# Reshaping a minibinder against a predicted transcriptional regulator

The surface covered by the binder was mostly helical, with an aromatic stretch beside a patch rich in arginine and lysine. It belonged to a predicted transcriptional regulator from Eubacteriales, possibly a single domain of that protein. A 93-residue minibinder met it with a four-stranded sheet and the adjoining loops.

Target sequence: MIKYDRFWVTMKERGITQYDLYEHYEITRSLLDRLRKNKNIEIFTIDRLCSILHCDIEDIVEHIPDPDEMNNNPKEISEKNSSSSENKKNSL

Starting binder: QSAMEKLIELIREDMGEALREAKAAGMEFEELKVLMEVDGQVYVADFFRNDDGERVATLEAPGFIPVSTDVDTTEPEEVVEKMQELAEELFNQ

Structure prediction before any mutation:
């Protein structure tokens, strides 16, 4: 999943407000609302935000692997299943 | 009196009046901006309609991460209560 938590921290650290963004940098309130809700945004929006904040992409956006992606190690999973005869719980 | 308590009072008095005037003028609190100054710091409350048609209110100041709520009411007193809760959230981050 994609999260924009770093964007808000970067804004706070630089003393930039949403008011600055929509009054002076043509960033819309709706775009800021989408960022707050971690919704889909255009990649060129990230480029604009980096230019405005004088930062890099990793200061705006974070990829967080889904739980299934974090467990996607076929060899390690196979070894654990072989050595664990007590795997009786369903994962939630 | 703390900055949070002063802001909560301004929300009740100044924002409350702005909301009542906007409602009397037929607005649904979707194009309203209220600036409140406490101890030299300006707090901005902004009411808008997002691209999904939802009414949203935000509260912010420099050095804070902005806080927000959906505004599902047009009653000024109910909006004031929501915004007072946002002020508490802002200062508790």

Every structure and every effect on binding described here was computed, and none was measured. Each variant was made from, and compared with, the parent sequence, meaning the best design up to that point. Edited residues always belong to the binder.

## The hairpin loop and strand 3

The first variant, D51Q, changed a loop aspartate that rested against the target's S30 and hydrogen-bonded to it through both side chain and backbone. Predicted binding worsened sharply, and no reliable pose emerged. Glutamine is longer and uncharged, so it may have failed to reproduce a close polar fit. The edit was dropped.

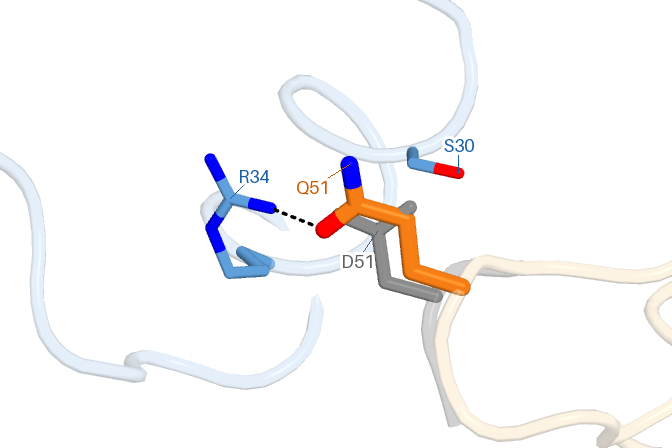
D51Q near the target's S30 and R34, with the old side chain in gray, the new one in orange and target residues in blue. Only one of the repeated predictions is pictured each time, with dashes for its possible hydrogen bonds; the text goes by what most predictions agree on, which may be fewer bonds.

V56T altered a strand 3 valine that only grazed the target's D33 and K37. Binding with V56T was predicted to be far worse, and the binder could not be placed with confidence. Such light contacts do not explain the loss, though a hydroxyl may have been unwelcome where a methyl group had been.

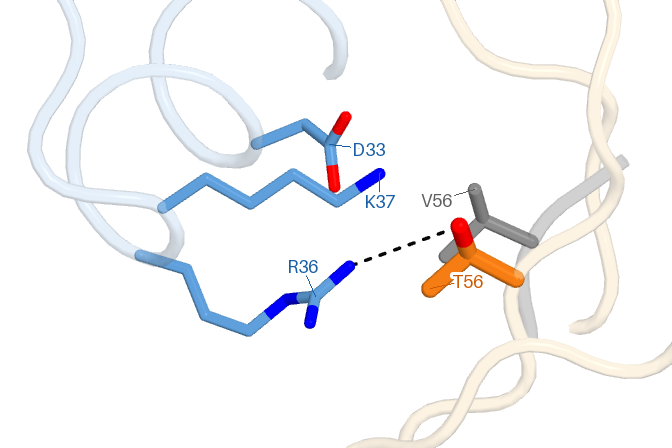
V56T beside the target's D33, R36 and K37.

A61Q and G63W came together in the loop after strand 3, where the alanine brushed the target's T17 and the glycine its K12. This form of the binder was predicted to grip less tightly. Q61 made no lasting contact, W63 still only brushed K12, and the binder's K33 lost its salt bridge to the target's E23. The larger side chains may have disturbed the loop while adding little contact.

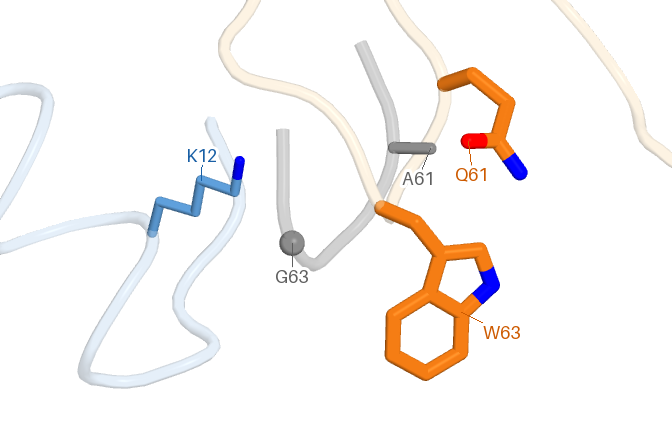
G63W and A61Q, with the target's K12.

Q84A shortened a glutamine in helix 2 that had no consistent contact with the target. Where this edit was made, predicted affinity was essentially preserved. Alanine did not reach the target either, which suggests that the glutamine side chain was dispensable. The parent sequence was retained.

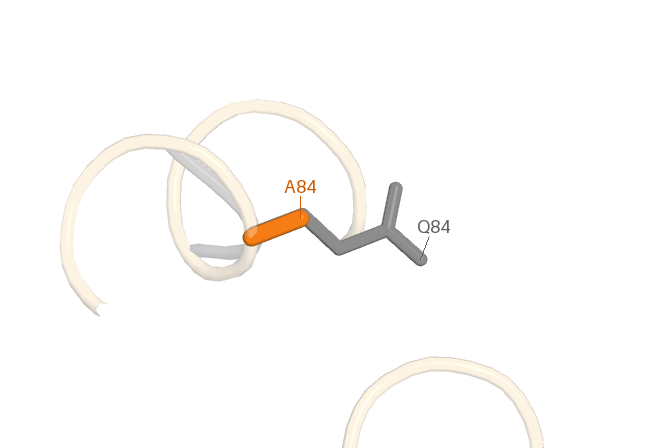
Q84A, with no target residue near enough to draw.

D51I and A61G replaced the aspartate bonded to the target's S30 and the alanine at the edge of its T17. The computed affinity of this pair trailed that of the parent sequence by a wide margin, with no dependable pose. Isoleucine cannot make a side-chain hydrogen bond, and a cost at position 51 would fit D51Q, but the added flexibility of glycine could also have contributed.

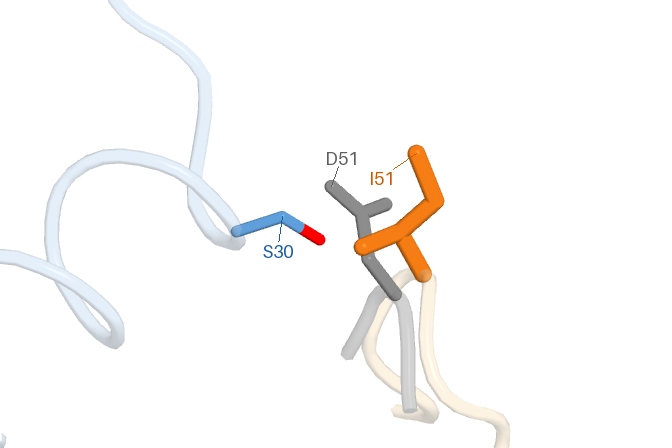
D51I next to the target's S30.

E54M removed a strand 3 glutamate that formed a salt bridge with the target's K37 while lying near the like-charged D33. Its partner, Q93R, changed the terminal residue, which skimmed the target's K12. In this variant, the binder's modelled hold was weaker. Neither new side chain kept a stable contact. The missing salt bridge or a positive charge near K12 could have been responsible, and the two were not separated.

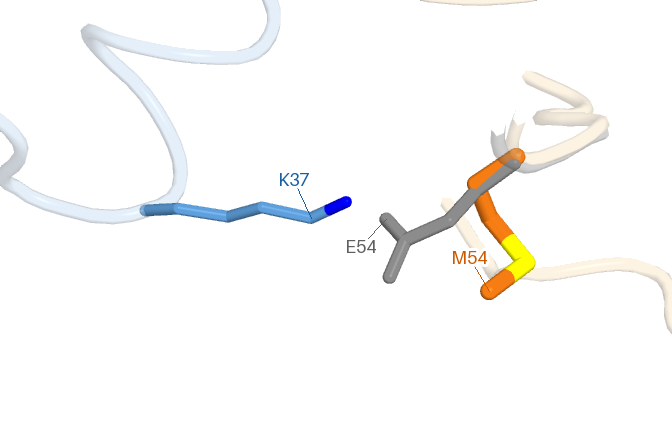
E54M alongside the target's K37.

T58L changed a strand 3 threonine that lay just within reach of the target's Q18 and R36. Binding was predicted to worsen greatly, and the pose became uncertain. The faint original contacts offer little explanation, although leucine is bulkier and less suited to a strand, and may have crowded this polar spot.

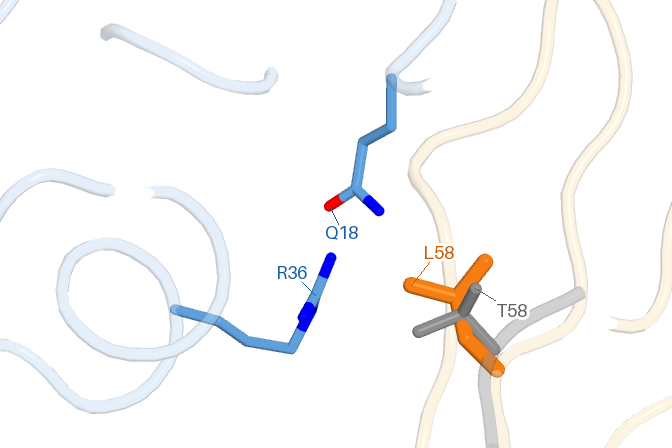
T58L with the target's Q18 and R36.

## The polar contacts of the sheet

E60L replaced a strand 3 glutamate that lay against the target's T17 and Q18, hydrogen-bonding to the Q18 side chain and the backbone of Q18 and Y19. Predicted binding with E60L fell steeply. Leucine only grazed Q18, and the binder's K33 lost its contacts with the target's Y19 and E23. A carboxylate suits the exposed backbone NH groups at the start of a helix, so the glutamate probably served as an anchor that a hydrocarbon could not replace.

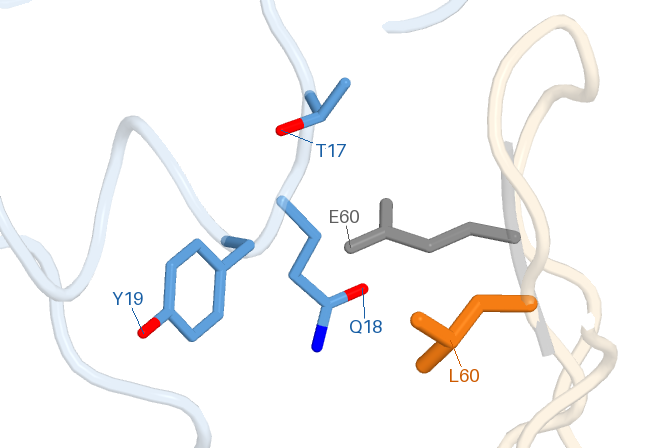
E60L facing the target's T17, Q18 and Y19.

N50R changed a strand 2 asparagine that hydrogen-bonded to the target's D33. The N50R form was predicted to grip far less tightly and had no trustworthy pose. Arginine might have paired with D33, but it was probably too long for the space and brought positive charge toward the target's K37.

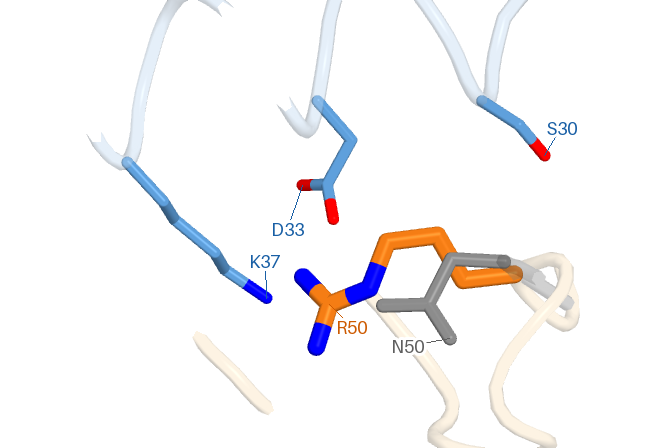
N50R laid onto the parent's pose, with the target's S30, D33 and K37.

E60K reversed the charge of the glutamate bonded to the target's Q18 and Y19. With this edit, predicted affinity dropped a long way, and no pose could be relied on. Like leucine, lysine cannot accept hydrogen bonds through its side chain, which supports the idea that this site needed an acceptor.

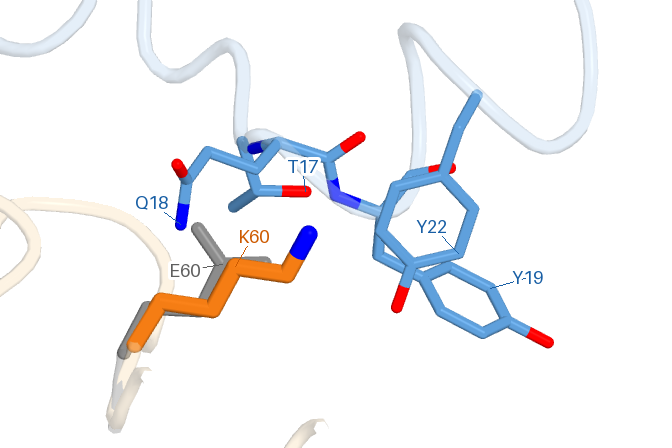
E60K laid onto the parent's pose, with the target's T17, Q18, Y19 and Y22.

## The scaffold and strand 1

Q84L returned to the helix 2 glutamine that stood clear of the target. The predicted affinity conferred by Q84L exceeded that of the parent sequence. Leucine also stayed off the interface, but the binder's V44 now nestled against the target's Y19. Since alanine had made no real difference, the larger hydrophobic side chain may have helped indirectly by settling the fold. Q84L was carried forward.

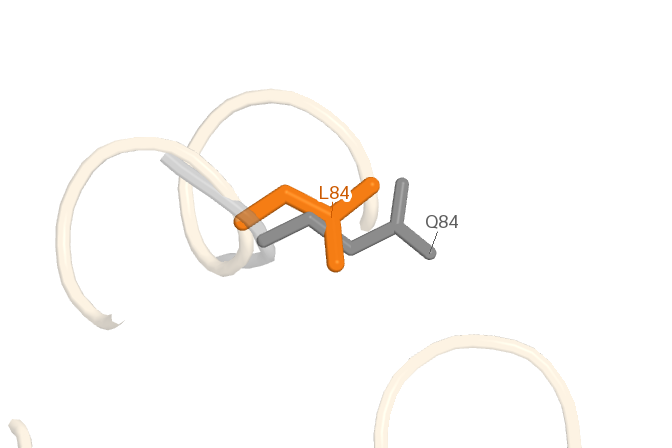
Q84L, with no target residue within drawing range.

R55Y replaced a strand 3 arginine that had no regular contact with the target. In the R55Y variant, the binder's computed hold was stronger. Tyrosine made no direct contact, yet the binder's E31 gained a salt bridge to the target's R29, and its L35 met the target's Y19. Meanwhile, the binder's F48 left the target's D33, and S68 lost a hydrogen bond to the target's R36. Tyrosine may have steadied the sheet, and shedding a positive charge may have suited this basic surface. R55Y joined the parent sequence.

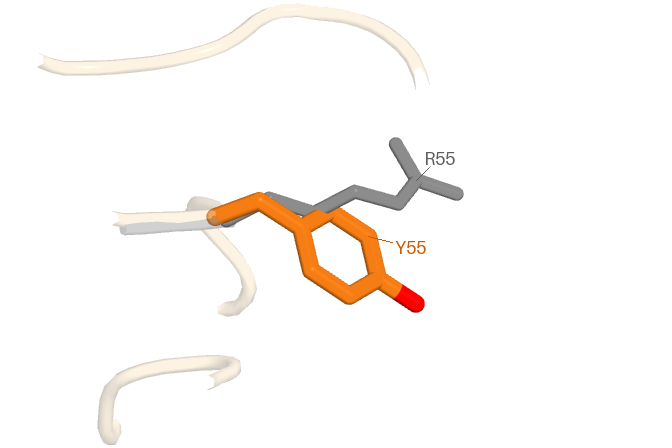
R55Y, with no target residue close enough to show.

F29H changed a loop phenylalanine away from the target. It came with K33P in strand 1, where the lysine leaned on the target's Y19 and paired with E23 but sat near the like-charged R29. Predicted binding improved. H29 stayed off the interface, P33 kept the contact with Y19, and the binder's D46 gained a hydrogen bond to the target's Y22. Relieving repulsion from R29 may have outweighed the lost salt bridge, though neither edit was tested alone. Both were carried forward.

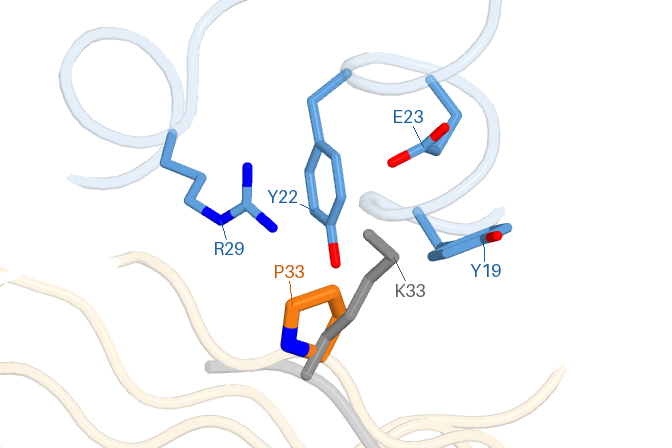
K33P among the target's Y19, Y22, E23 and R29.

## The aromatic stretch and the basic patch

L35F enlarged a strand 1 leucine resting on the target's Y19, while E60M replaced the glutamate bonded to the backbone of Q18 and Y19. Binding with this pair was predicted to worsen. F35 still touched Y19, and M60 lay along T17, Q18 and Y19, but the hydrogen bonds vanished and the binder's V44 came away from Y19. This fit the earlier edits at position 60, although phenylalanine may have shared the cost.

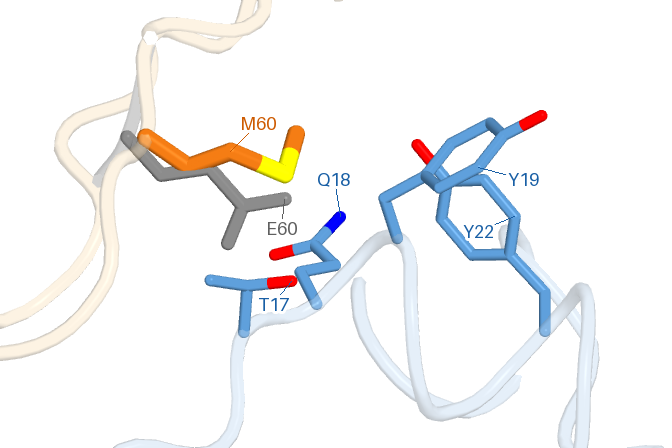
E60M with the target's T17, Q18, Y19 and Y22.

I8A trimmed a helix 1 isoleucine that did not engage the target, and I65P changed a loop isoleucine lying against the target's W8 and K12. This form was predicted to grip much less tightly. P65 reached only K12, and the binder's P62 and P66 drew away from the target's G15 and Q18, respectively. Proline may have reshaped the loop and uncovered W8, while alanine may have loosened the binder's core.

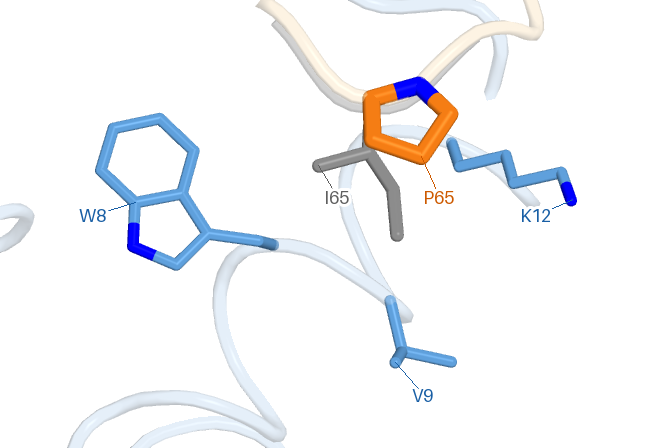
I65P near the target's W8, V9 and K12.

F48W enlarged the strand 2 ring that lay against the target's R29, and E54D shortened the glutamate paired with its K37. Where these edits were made, computed affinity stayed about level. W48 reached both R29 and the target's D33, while D54 lost contact and the binder's D51 kept only its side-chain hydrogen bond to the target's S30. Gains and losses may have cancelled, or both may have been minor. Neither edit was kept.

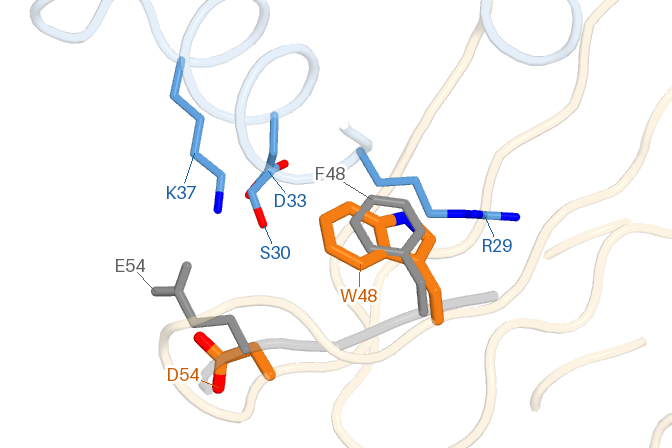
F48W and E54D with the target's R29, S30, D33 and K37.

F48Q put a polar side chain in place of that same ring on the target's R29. Its predicted affinity trailed that of the parent sequence. Glutamine touched R29 and hydrogen-bonded to it, but the binder's N50 lost its bond to the target's D33, and D51 loosened from the target's S30. An aromatic face suits arginine's flat, charged end and may also have supported the neighboring hairpin.

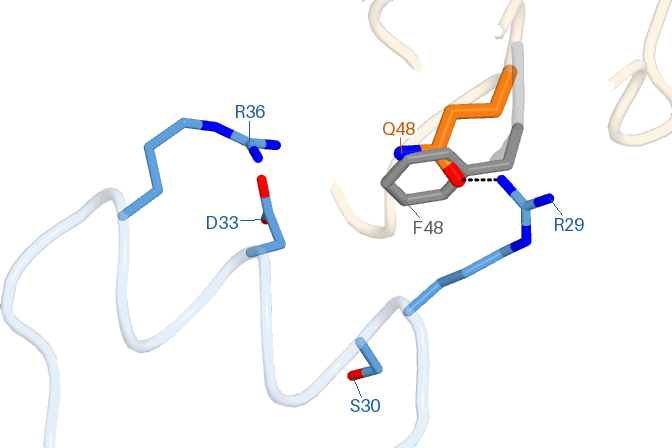
F48Q beside the target's R29, S30, D33 and R36.

D46E lengthened a strand 2 aspartate that hydrogen-bonded to the target's Y22 and formed a salt bridge with R29. V56Y enlarged the valine that skirted the target's D33 and R36. In this variant, the modelled hold was much weaker. E46 kept both bonds and Y56 only grazed D33, but the binder's E31 lost its salt bridge to R29 and D51 partly withdrew from the target's S30. The extra bulk may have shifted the sheet, though neither edit could be singled out.

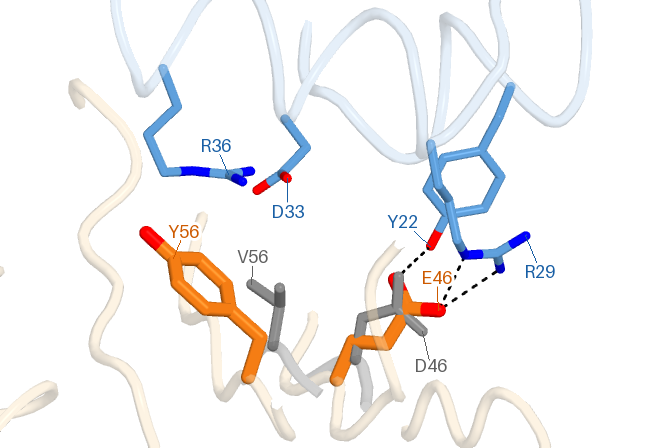
D46E and V56Y with the target's Y22, R29, D33 and R36.

L35W changed the leucine on the target's Y19, and A61S changed the alanine that brushed its T17. Binding was predicted to worsen. Both new residues touched the same partners as before, while the binder's P62 lost contact with the target's G15. The contacts say little about the cause, and both edits were dropped.

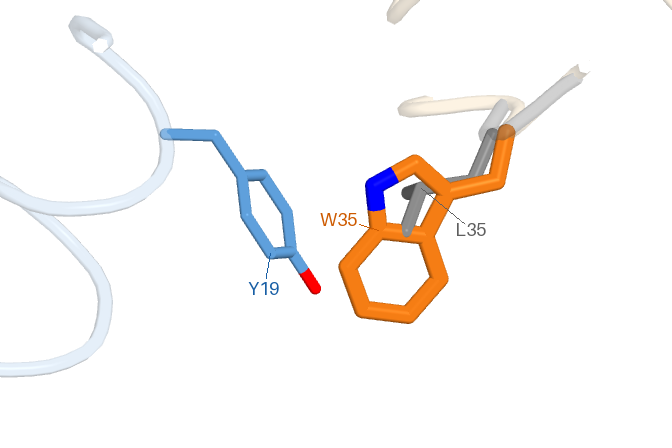
L35W against the target's Y19.

## The interface as a whole

The best design carried F29H, K33P, R55Y and Q84L. It was predicted to bind far better than the starting binder, with a confidently modelled interface, although only P33 among the new residues touched the target.

Final binder: QSAMEKLIELIREDMGEALREAKAAGMEHEELPVLMEVDGQVYVADFFRNDDGEYVATLEAPGFIPVSTDVDTTEPEEVVEKMLELAEELFNQ

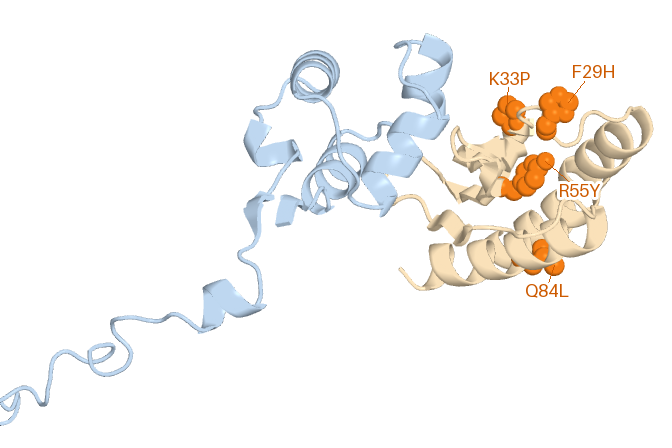
The final complex, with the target in pale blue, the binder in pale orange and the side chains that differ from the start as orange spheres.

The predictions favored short polar side chains at precise anchor points: the binder's D51 on the target's S30, and N50 on its D33. They also favored glutamate at binder position 60, bonded to the backbone of the target's Q18 and Y19. Around the target's R29, the preferred design combined an aromatic ring at position 48 with the acidic E31 and D46. The binder's D52, E54 and D70 met the target's R36, K37 and K39, though the E54 salt bridge was not clearly essential.

Nonpolar side chains of modest size covered the aromatic stretch, with the binder's P33, L35 and V44 on the target's Y19, and I65 and P66 on its W8. Away from the interface, the predictions favored leucine at position 84 and tyrosine at 55. They disfavored positive charge at 50 or 60, replacing D51, V56 or T58 with the residues tried, and swapping the hydrogen bonds of E60 for nonpolar contact. Variants with aromatic rings at 35 or proline at 65 also fared worse, though always in company with another edit.